The starting design is a nanobody (VHH) of 120 residues that sits against several strands and a connecting loop of a Burkholderia thioesterase, using all three CDRs and part of its framework. The structures are computer predictions, and every change in binding comes from a model's assessment of them, not from measurement.

Target sequence: MPAKRTAISMMFGKHGLVGCGRRSADEFHPEVLSTSALVGVVEEACVRAMRADIRGDQCSIGNVMHFRHLAPTPSQAEVFATATFRMFDGELYWFDVVVADAAGPVASGSHARSIVERSAIGFKTG

Starting nanobody: QVQLVESGGGLVQAGGSLRLSCAASGSISRILYFGWYRQAPGKQRELVAAIVNEDVIIYGDFVKGRFTISRGNAKNTVYLQMNSLSVEDTAVYYCAAIALTGDGYILAYWGQGTQVTVSS

The two are predicted to dock like this:
Amino acid sequence: MPAKRTAISMMFGKHGLVGCGRRSADEFHPEVLSTSALVGVVEEACVRAMRADIRGDQCSIGNVMHFRHLAPTPSQAEVFATATFRMFDGELYWFDVVVADAAGPVASGSHARSIVERSAIGFKTG
Amino acid sequence: QVQLVESGGGLVQAGGSLRLSCAASGSISRILYFGWYRQAPGKQRELVAAIVNEDVIIYGDFVKGRFTISRGNAKNTVYLQMNSLSVEDTAVYYCAAIALTGDGYILAYWGQGTQVTVSS
Repeated sequence: MPAKRTAISMMFGKHGLVGCGRRSADEFHPEVLSTSALVGVVEEACVRAMRADIRGDQCSIGNVMHFRHLAPTPSQAEVFATATFRMFDGELYWFDVVVADAAGPVASGSHARSIVERSAIGFKTG
Repeated sequence: QVQLVESGGGLVQAGGSLRLSCAASGSISRILYFGWYRQAPGKQRELVAAIVNEDVIIYGDFVKGRFTISRGNAKNTVYLQMNSLSVEDTAVYYCAAIALTGDGYILAYWGQGTQVTVSS
């Protein structure tokens, strides 16, 4: 059974940012975290929640993501993501997901994952 | 439709205590997140404390053990116990929540805020 709740915090480097507006060498524009970066944080939280249920010859894969990006997060801001396990429907493990930062709620949604054998998805199994 | 209403703010001497409350009402299936935020004039809003579901708790660094967040037994109320208050804690305190509504949406909501003023 996945952990009931898993929380992580993360600060993003330049790869998780999307700037807005025009950029030039002599102009500063605030950069904000991209929706895809926040989806990645949420997936990581869910992966960590499932860790105890995953054997070394298995991994989890994502199947469903319903995600609302509610507010921008400034560059270098720390985000806090929490995955709450809700149920196993016989095939997928379902999570409620929440992201917040120092300025407020950032994102929310649901995510579903399955556990598969590494050999079934083309990974080398040593 | 979810509404958040803060209460418990007011004027207090430095070193004193206040307890803030935030009650969520409306068509709510579950509240996934409560957060207390504050904003002083001329400053950006900052996280004071958050509770995810009922047990994952986050505090802002400036809290330094002085404040405690908790949820009420009915689960649609969140509290902030603030002790050892100083002038730097003067701000409008806002409640925020992420809620699963009765019709299945997960959305964010804000209260109108409650003023906390700490006199020296």

Residues are numbered sequentially along each chain, not by an antibody scheme. The binder's framework residues Y37, R45 and L47 hydrogen-bond to the backbone of the target loop D101 to A103, while its A96, I98, A108 and W110 gather around target P105. CDR1 lies over target D96, V98 and A100, and CDR2 meets target R5, F80, T82 and T84. Each step makes swaps in the working design, the best nanobody so far.

Step 1 is N53T/I58F, in CDR2, where N53 hydrogen-bonds to target T84 and I58 rests on target F80. The variant scores about level with the working design, which is retained. T53 hydrogen-bonds to target R5 instead, and F58 still meets F80, so the swaps may simply exchange contacts of similar worth.

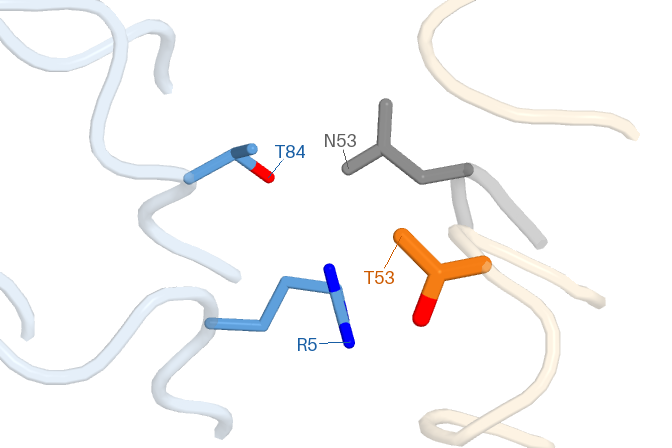
N53T beside target R5 and T84, with the old side chain gray, the new one orange and target residues blue. In every panel, a dashed line is a polar contact in that particular model; the text follows the consensus of the predictions, so the two can differ.

Step 2, I58L/A108E, alters the isoleucine against target F80 and a CDR3 alanine against target P105. The pair is expected to hurt badly and is dropped. The variant cannot be placed reliably on the target. A charged glutamate may fit poorly where a methyl group met the proline ring, although the leucine could also be responsible.

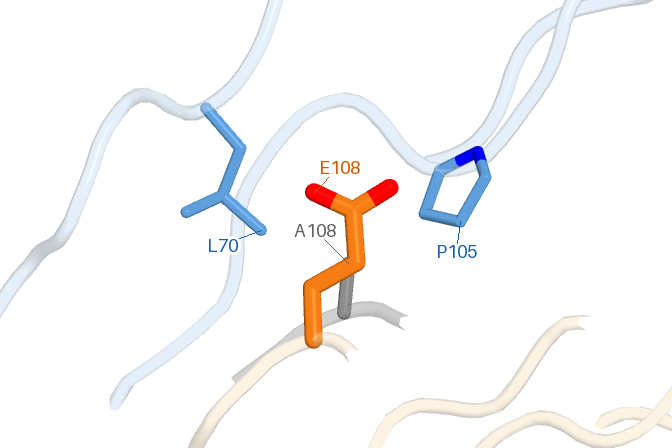
A108E with target L70 and P105.

In step 3 the swaps are V52I/I106L. V52 of CDR2 touches target T82, while I106 of CDR3 lies along target S108 and G109 and hydrogen-bonds to S108 through its backbone. Predicted binding hardly changes, and the working design stands. The new residues keep these contacts, suggesting that both sites accept a similar aliphatic side chain.

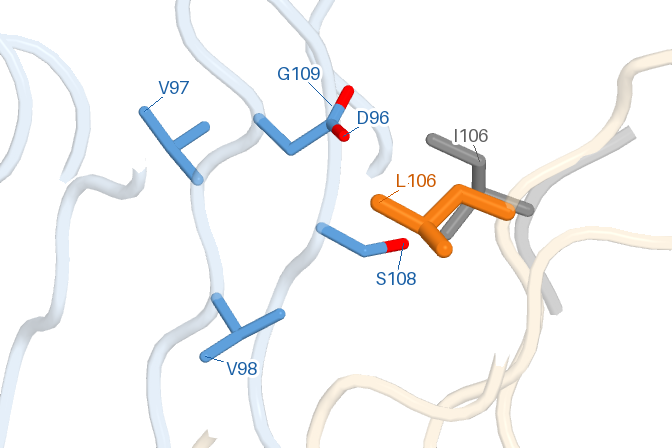
I106L near target V98, S108 and G109.

Step 4, R30K/V52K, replaces the CDR1 arginine that forms a salt bridge with target D96 and the valine against target T82. The variant scores far below the working design and is set aside. No dependable pose emerges. Lysine preserves the charge at position 30, so the likelier difficulty is a long, charged side chain in the compact space at 52, though neither swap is tested alone here.

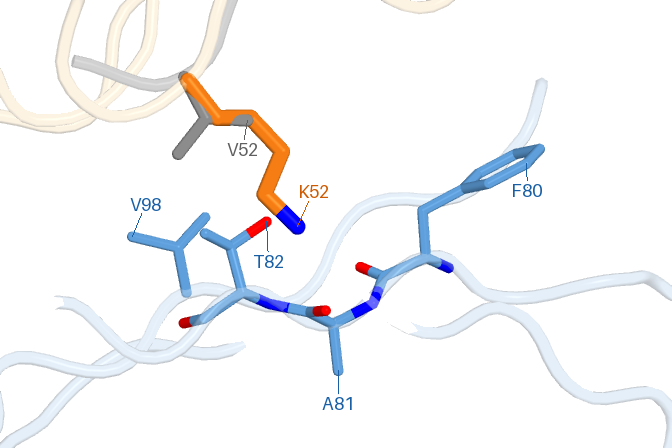
V52K, laid onto the earlier design's pose, with target F80, T82 and V98.

Step 5 changes two CDR3 neighbours with L107V/A108K. L107 leans on target R68, and A108 on target P105. The result is expected to be a weaker binder and is not kept. Its placement is uncertain, but lysine could crowd the proline and bring a positive charge near R68. The shorter valine may contribute as well.

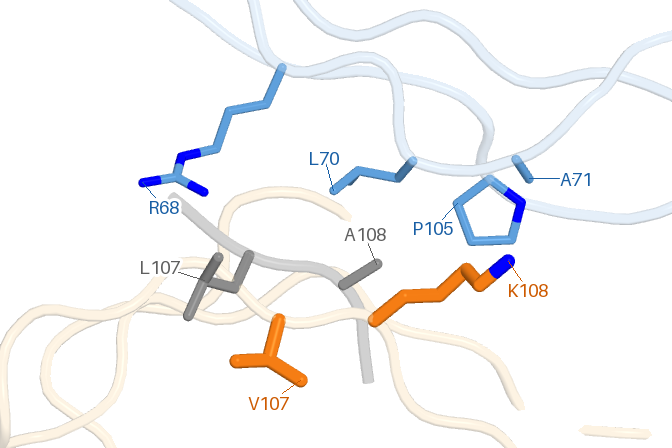
A108K and L107V with target R68, L70 and P105.

Step 6, A96G/L107P, stays in CDR3, where A96 touches target P105 and L107 touches target R68. These swaps are expected to hurt, so the working design is unchanged. The prediction settles on no clear binding arrangement. Glycine loosens a backbone, while proline restricts it and removes an amide hydrogen, so either might disturb the shape of the loop.

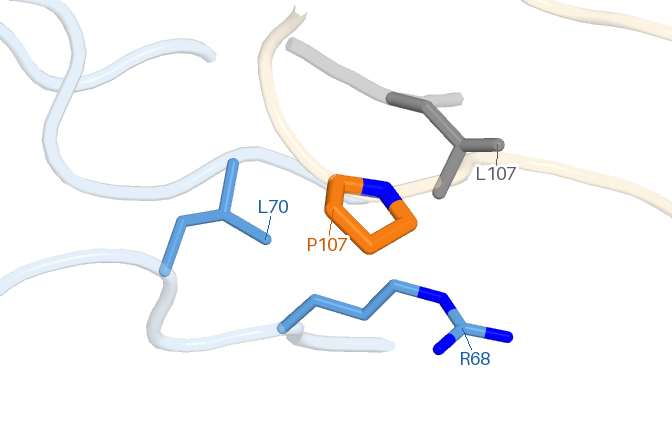
L107P beside target R68 and L70.

Step 7 is Y33V/I58M. Y33 in CDR1 covers target A100, and I58 meets target F80. The variant is expected to be a much weaker binder and is discarded. It has no trustworthy pose from which to read contacts. Valine may be too short to replace the tyrosine ring, and flexible methionine may sit less firmly on F80.

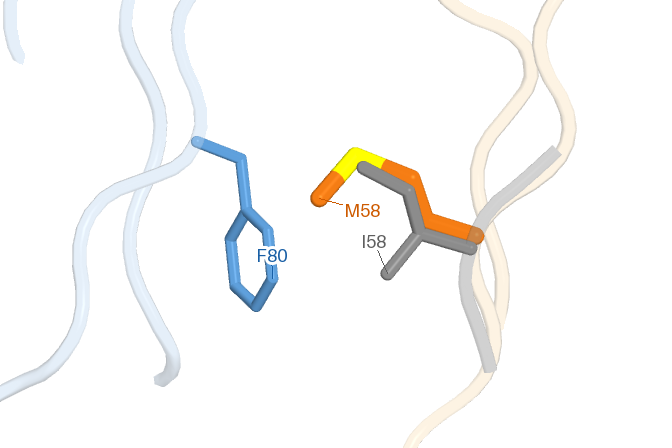
I58M, laid onto the earlier design's pose, with target F80.

Step 8, L32P/I58Y, changes the CDR1 leucine lying on target D96 and V98 and the isoleucine on target F80. The variant scores above the working design and takes its place. Y58 keeps the F80 contact and adds a hydrogen bond to target T82, whereas P32 only grazes target V98 and S108. The surroundings shift too: Y33 gains target P105, V52 gains target V98 and V56 gains target T82, while I98 leaves target V98 and I106 loses its hydrogen bond to target S108 and its contact with target G109. Tyrosine plausibly suits this patch by offering a ring to the phenylalanine and a hydroxyl to the threonine, which F58 in step 1 cannot do. The proline's share is not separated.

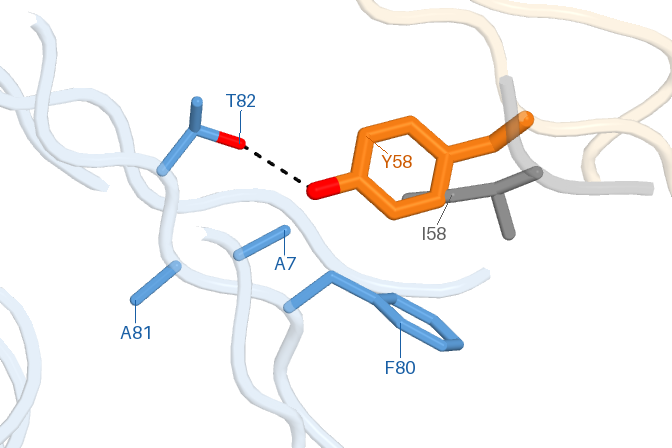
I58Y with target F80, A81 and T82.

Step 9 makes Y33I/Y105Q. Y33 now spans target V98, A100 and P105, while the binder's Y105, in CDR3, just brushes target R68. The pair is expected to hurt greatly and is not adopted. The pose becomes unreliable. Since Y105 has so little contact to lose, removing the broad ring at 33 from its nonpolar patch is the more probable cause.

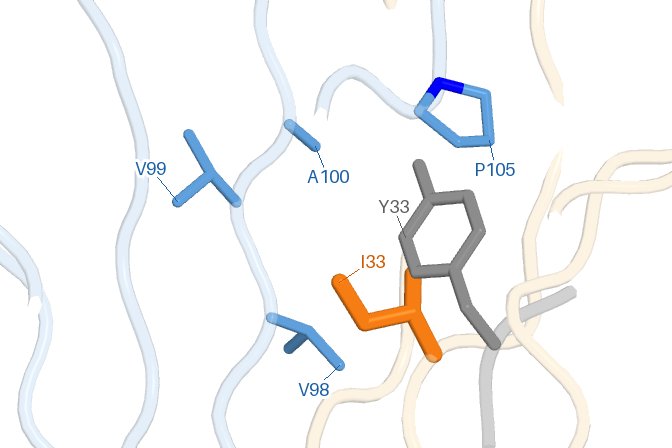
Y33I with target V98, A100 and P105.

Step 10 is N53G/Y105R. In the working design N53 hydrogen-bonds to target T84 and R86, and Y105 skims target R68. The swaps are expected to help, and both are carried forward. G53 has only slight contact with target R5, as R105 has with R68. Elsewhere, the binder's E54 forms a salt bridge with target R5, and its P32 settles onto target V98. Glycine may let CDR2 bend into a better position, outweighing the lost hydrogen bonds, but the gain belongs to the pair.

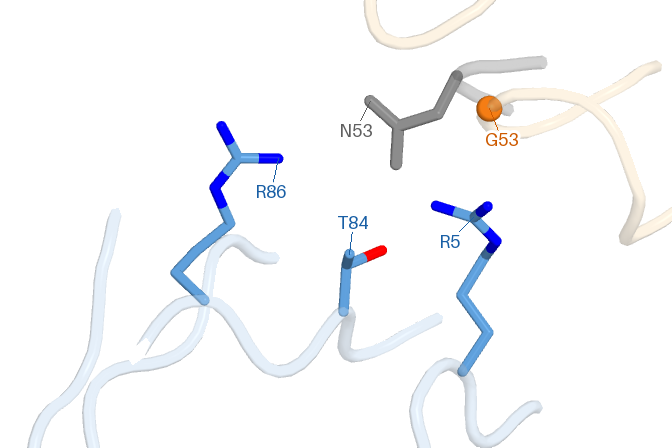
N53G with target R5, T84 and R86.

Step 11, P32L/L107S, restores leucine where proline rests on target V98 and replaces a leucine that now only just reaches target L70. The variant is expected to be a stronger binder and becomes the working design. L32 lies against target D96, S107 stays at the fringe of L70, and I106 regains target G109, although the E54 salt bridge to target R5 disappears. Serine may suit a position with little to pack against, but the contacts do not clearly explain the gain.

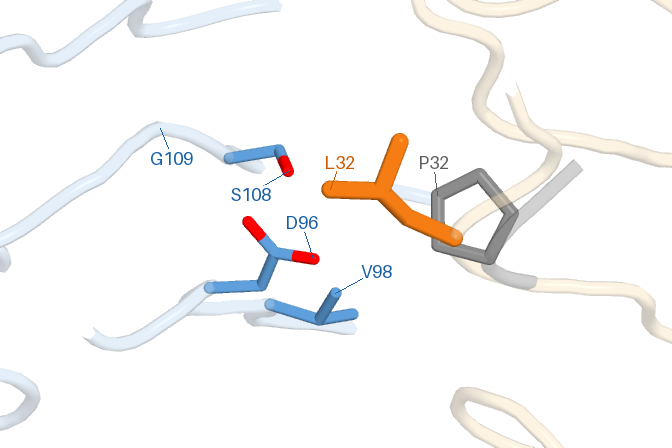
P32L near target D96, V98 and S108.

In step 12, Y33R/I98N replaces the tyrosine over target V98, A100 and P105 and the CDR3 isoleucine against target L70, P105 and S108. This variant scores far below the working design and is left behind. Its position on the target is unresolved. Both swaps bring strongly polar groups to a largely nonpolar surface, and either could undo the packing around the proline.

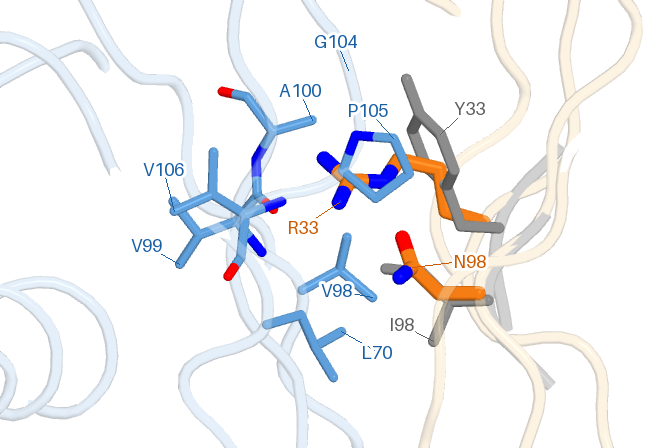
Y33R and I98N, laid onto the earlier design's pose, with target L70, V98, A100 and P105.

Step 13 is Y58L/R105S. Y58 lies on target F80 and hydrogen-bonds to target T82, while R105 has no lasting contact. A much weaker binder is expected, and the working design stays. L58 still touches F80, but the hydrogen bond is gone, L47 loses target F80 and V56 loses target T82. S105 remains unengaged. The losses cluster around position 58, which points to the tyrosine as a support for its neighbours, without ruling out an effect at 105.

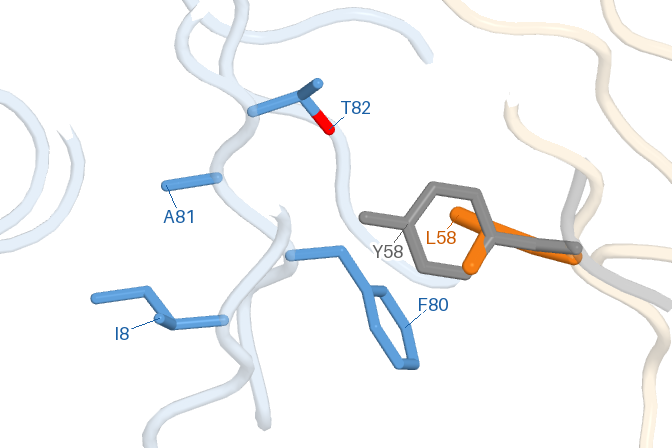
Y58L with target I8, F80 and T82.

Step 14 makes R30K/R105Y. R30 pairs with target D96 while lying against the like-charged target R86, and R105 has no steady partner. The variant scores about the same as the working design and does not replace it. K30 keeps the salt bridge and remains near R86, Y105 rests on target R68, and I98 loses target L70. Either positive residue seems to serve at 30, which strengthens the suspicion of V52K in step 4.

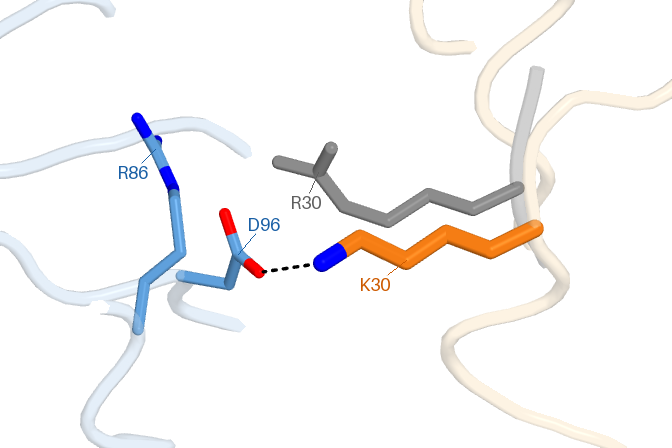
R30K with target R86 and D96.

Step 15, I98L/R105Y, changes the isoleucine on target L70, P105 and S108, along with the unengaged arginine. The swaps are expected neither to help nor to hurt appreciably, and are not kept. L98 holds P105 and S108 and trades L70 for target V98, while Y105 lightly meets target R68. L32 also gains target V98, and Y37 gains target P105. The nonpolar cluster apparently rearranges around leucine with little net effect.

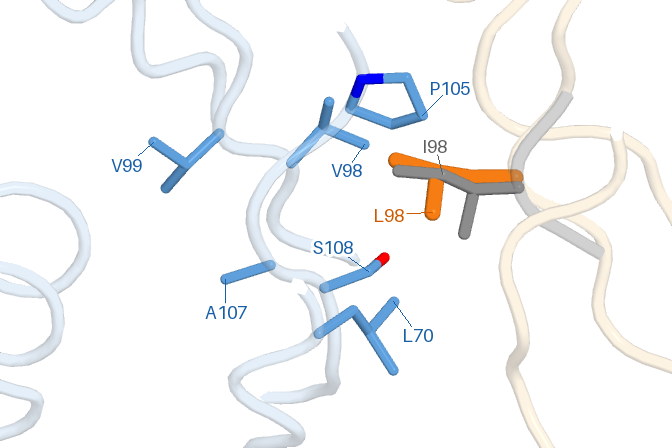
I98L with target L70, V98, P105 and S108.

The best design overall is the one from step 11, which differs from the start by N53G/I58Y/Y105R/L107S. It scores far above the starting design, and its interface is predicted with moderate confidence.

Final nanobody: QVQLVESGGGLVQAGGSLRLSCAASGSISRILYFGWYRQAPGKQRELVAAIVGEDVIYYGDFVKGRFTISRGNAKNTVYLQMNSLSVEDTAVYYCAAIALTGDGRISAYWGQGTQVTVSS

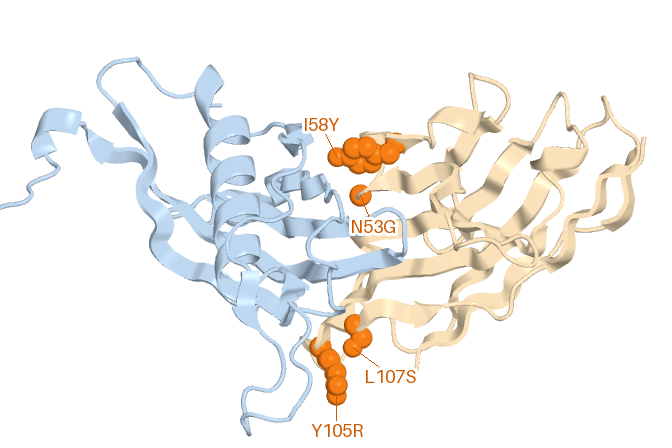
The whole final complex, with the target pale blue, the binder pale orange and side chains that differ from the start as orange spheres.

Against this target, the predictions favor tyrosine at two binder positions: 58, where it reaches both target F80 and T82, and 33, where it covers target V98, A100 and P105. Around that proline they favor alanine at binder positions 96 and 108 and isoleucine or leucine at 98. Aliphatic residues suit 52 and 106, and arginine or lysine at 30 pairs with target D96. The framework's Y37, R45, L47 and W110 hold the target stretch from D101 to P105 in both the starting and final designs, although they are never varied. Glycine at 53 and serine at 107 accompany predicted gains, while 32 and 105 accept quite different side chains.

The predictions disfavor replacing Y33, putting leucine or methionine at 58, placing a charge at 52 or 108 or a polar residue at 98, and combining glycine at 96 with proline at 107. Because the swaps come in pairs, each single-position preference is an inference from the pattern across steps.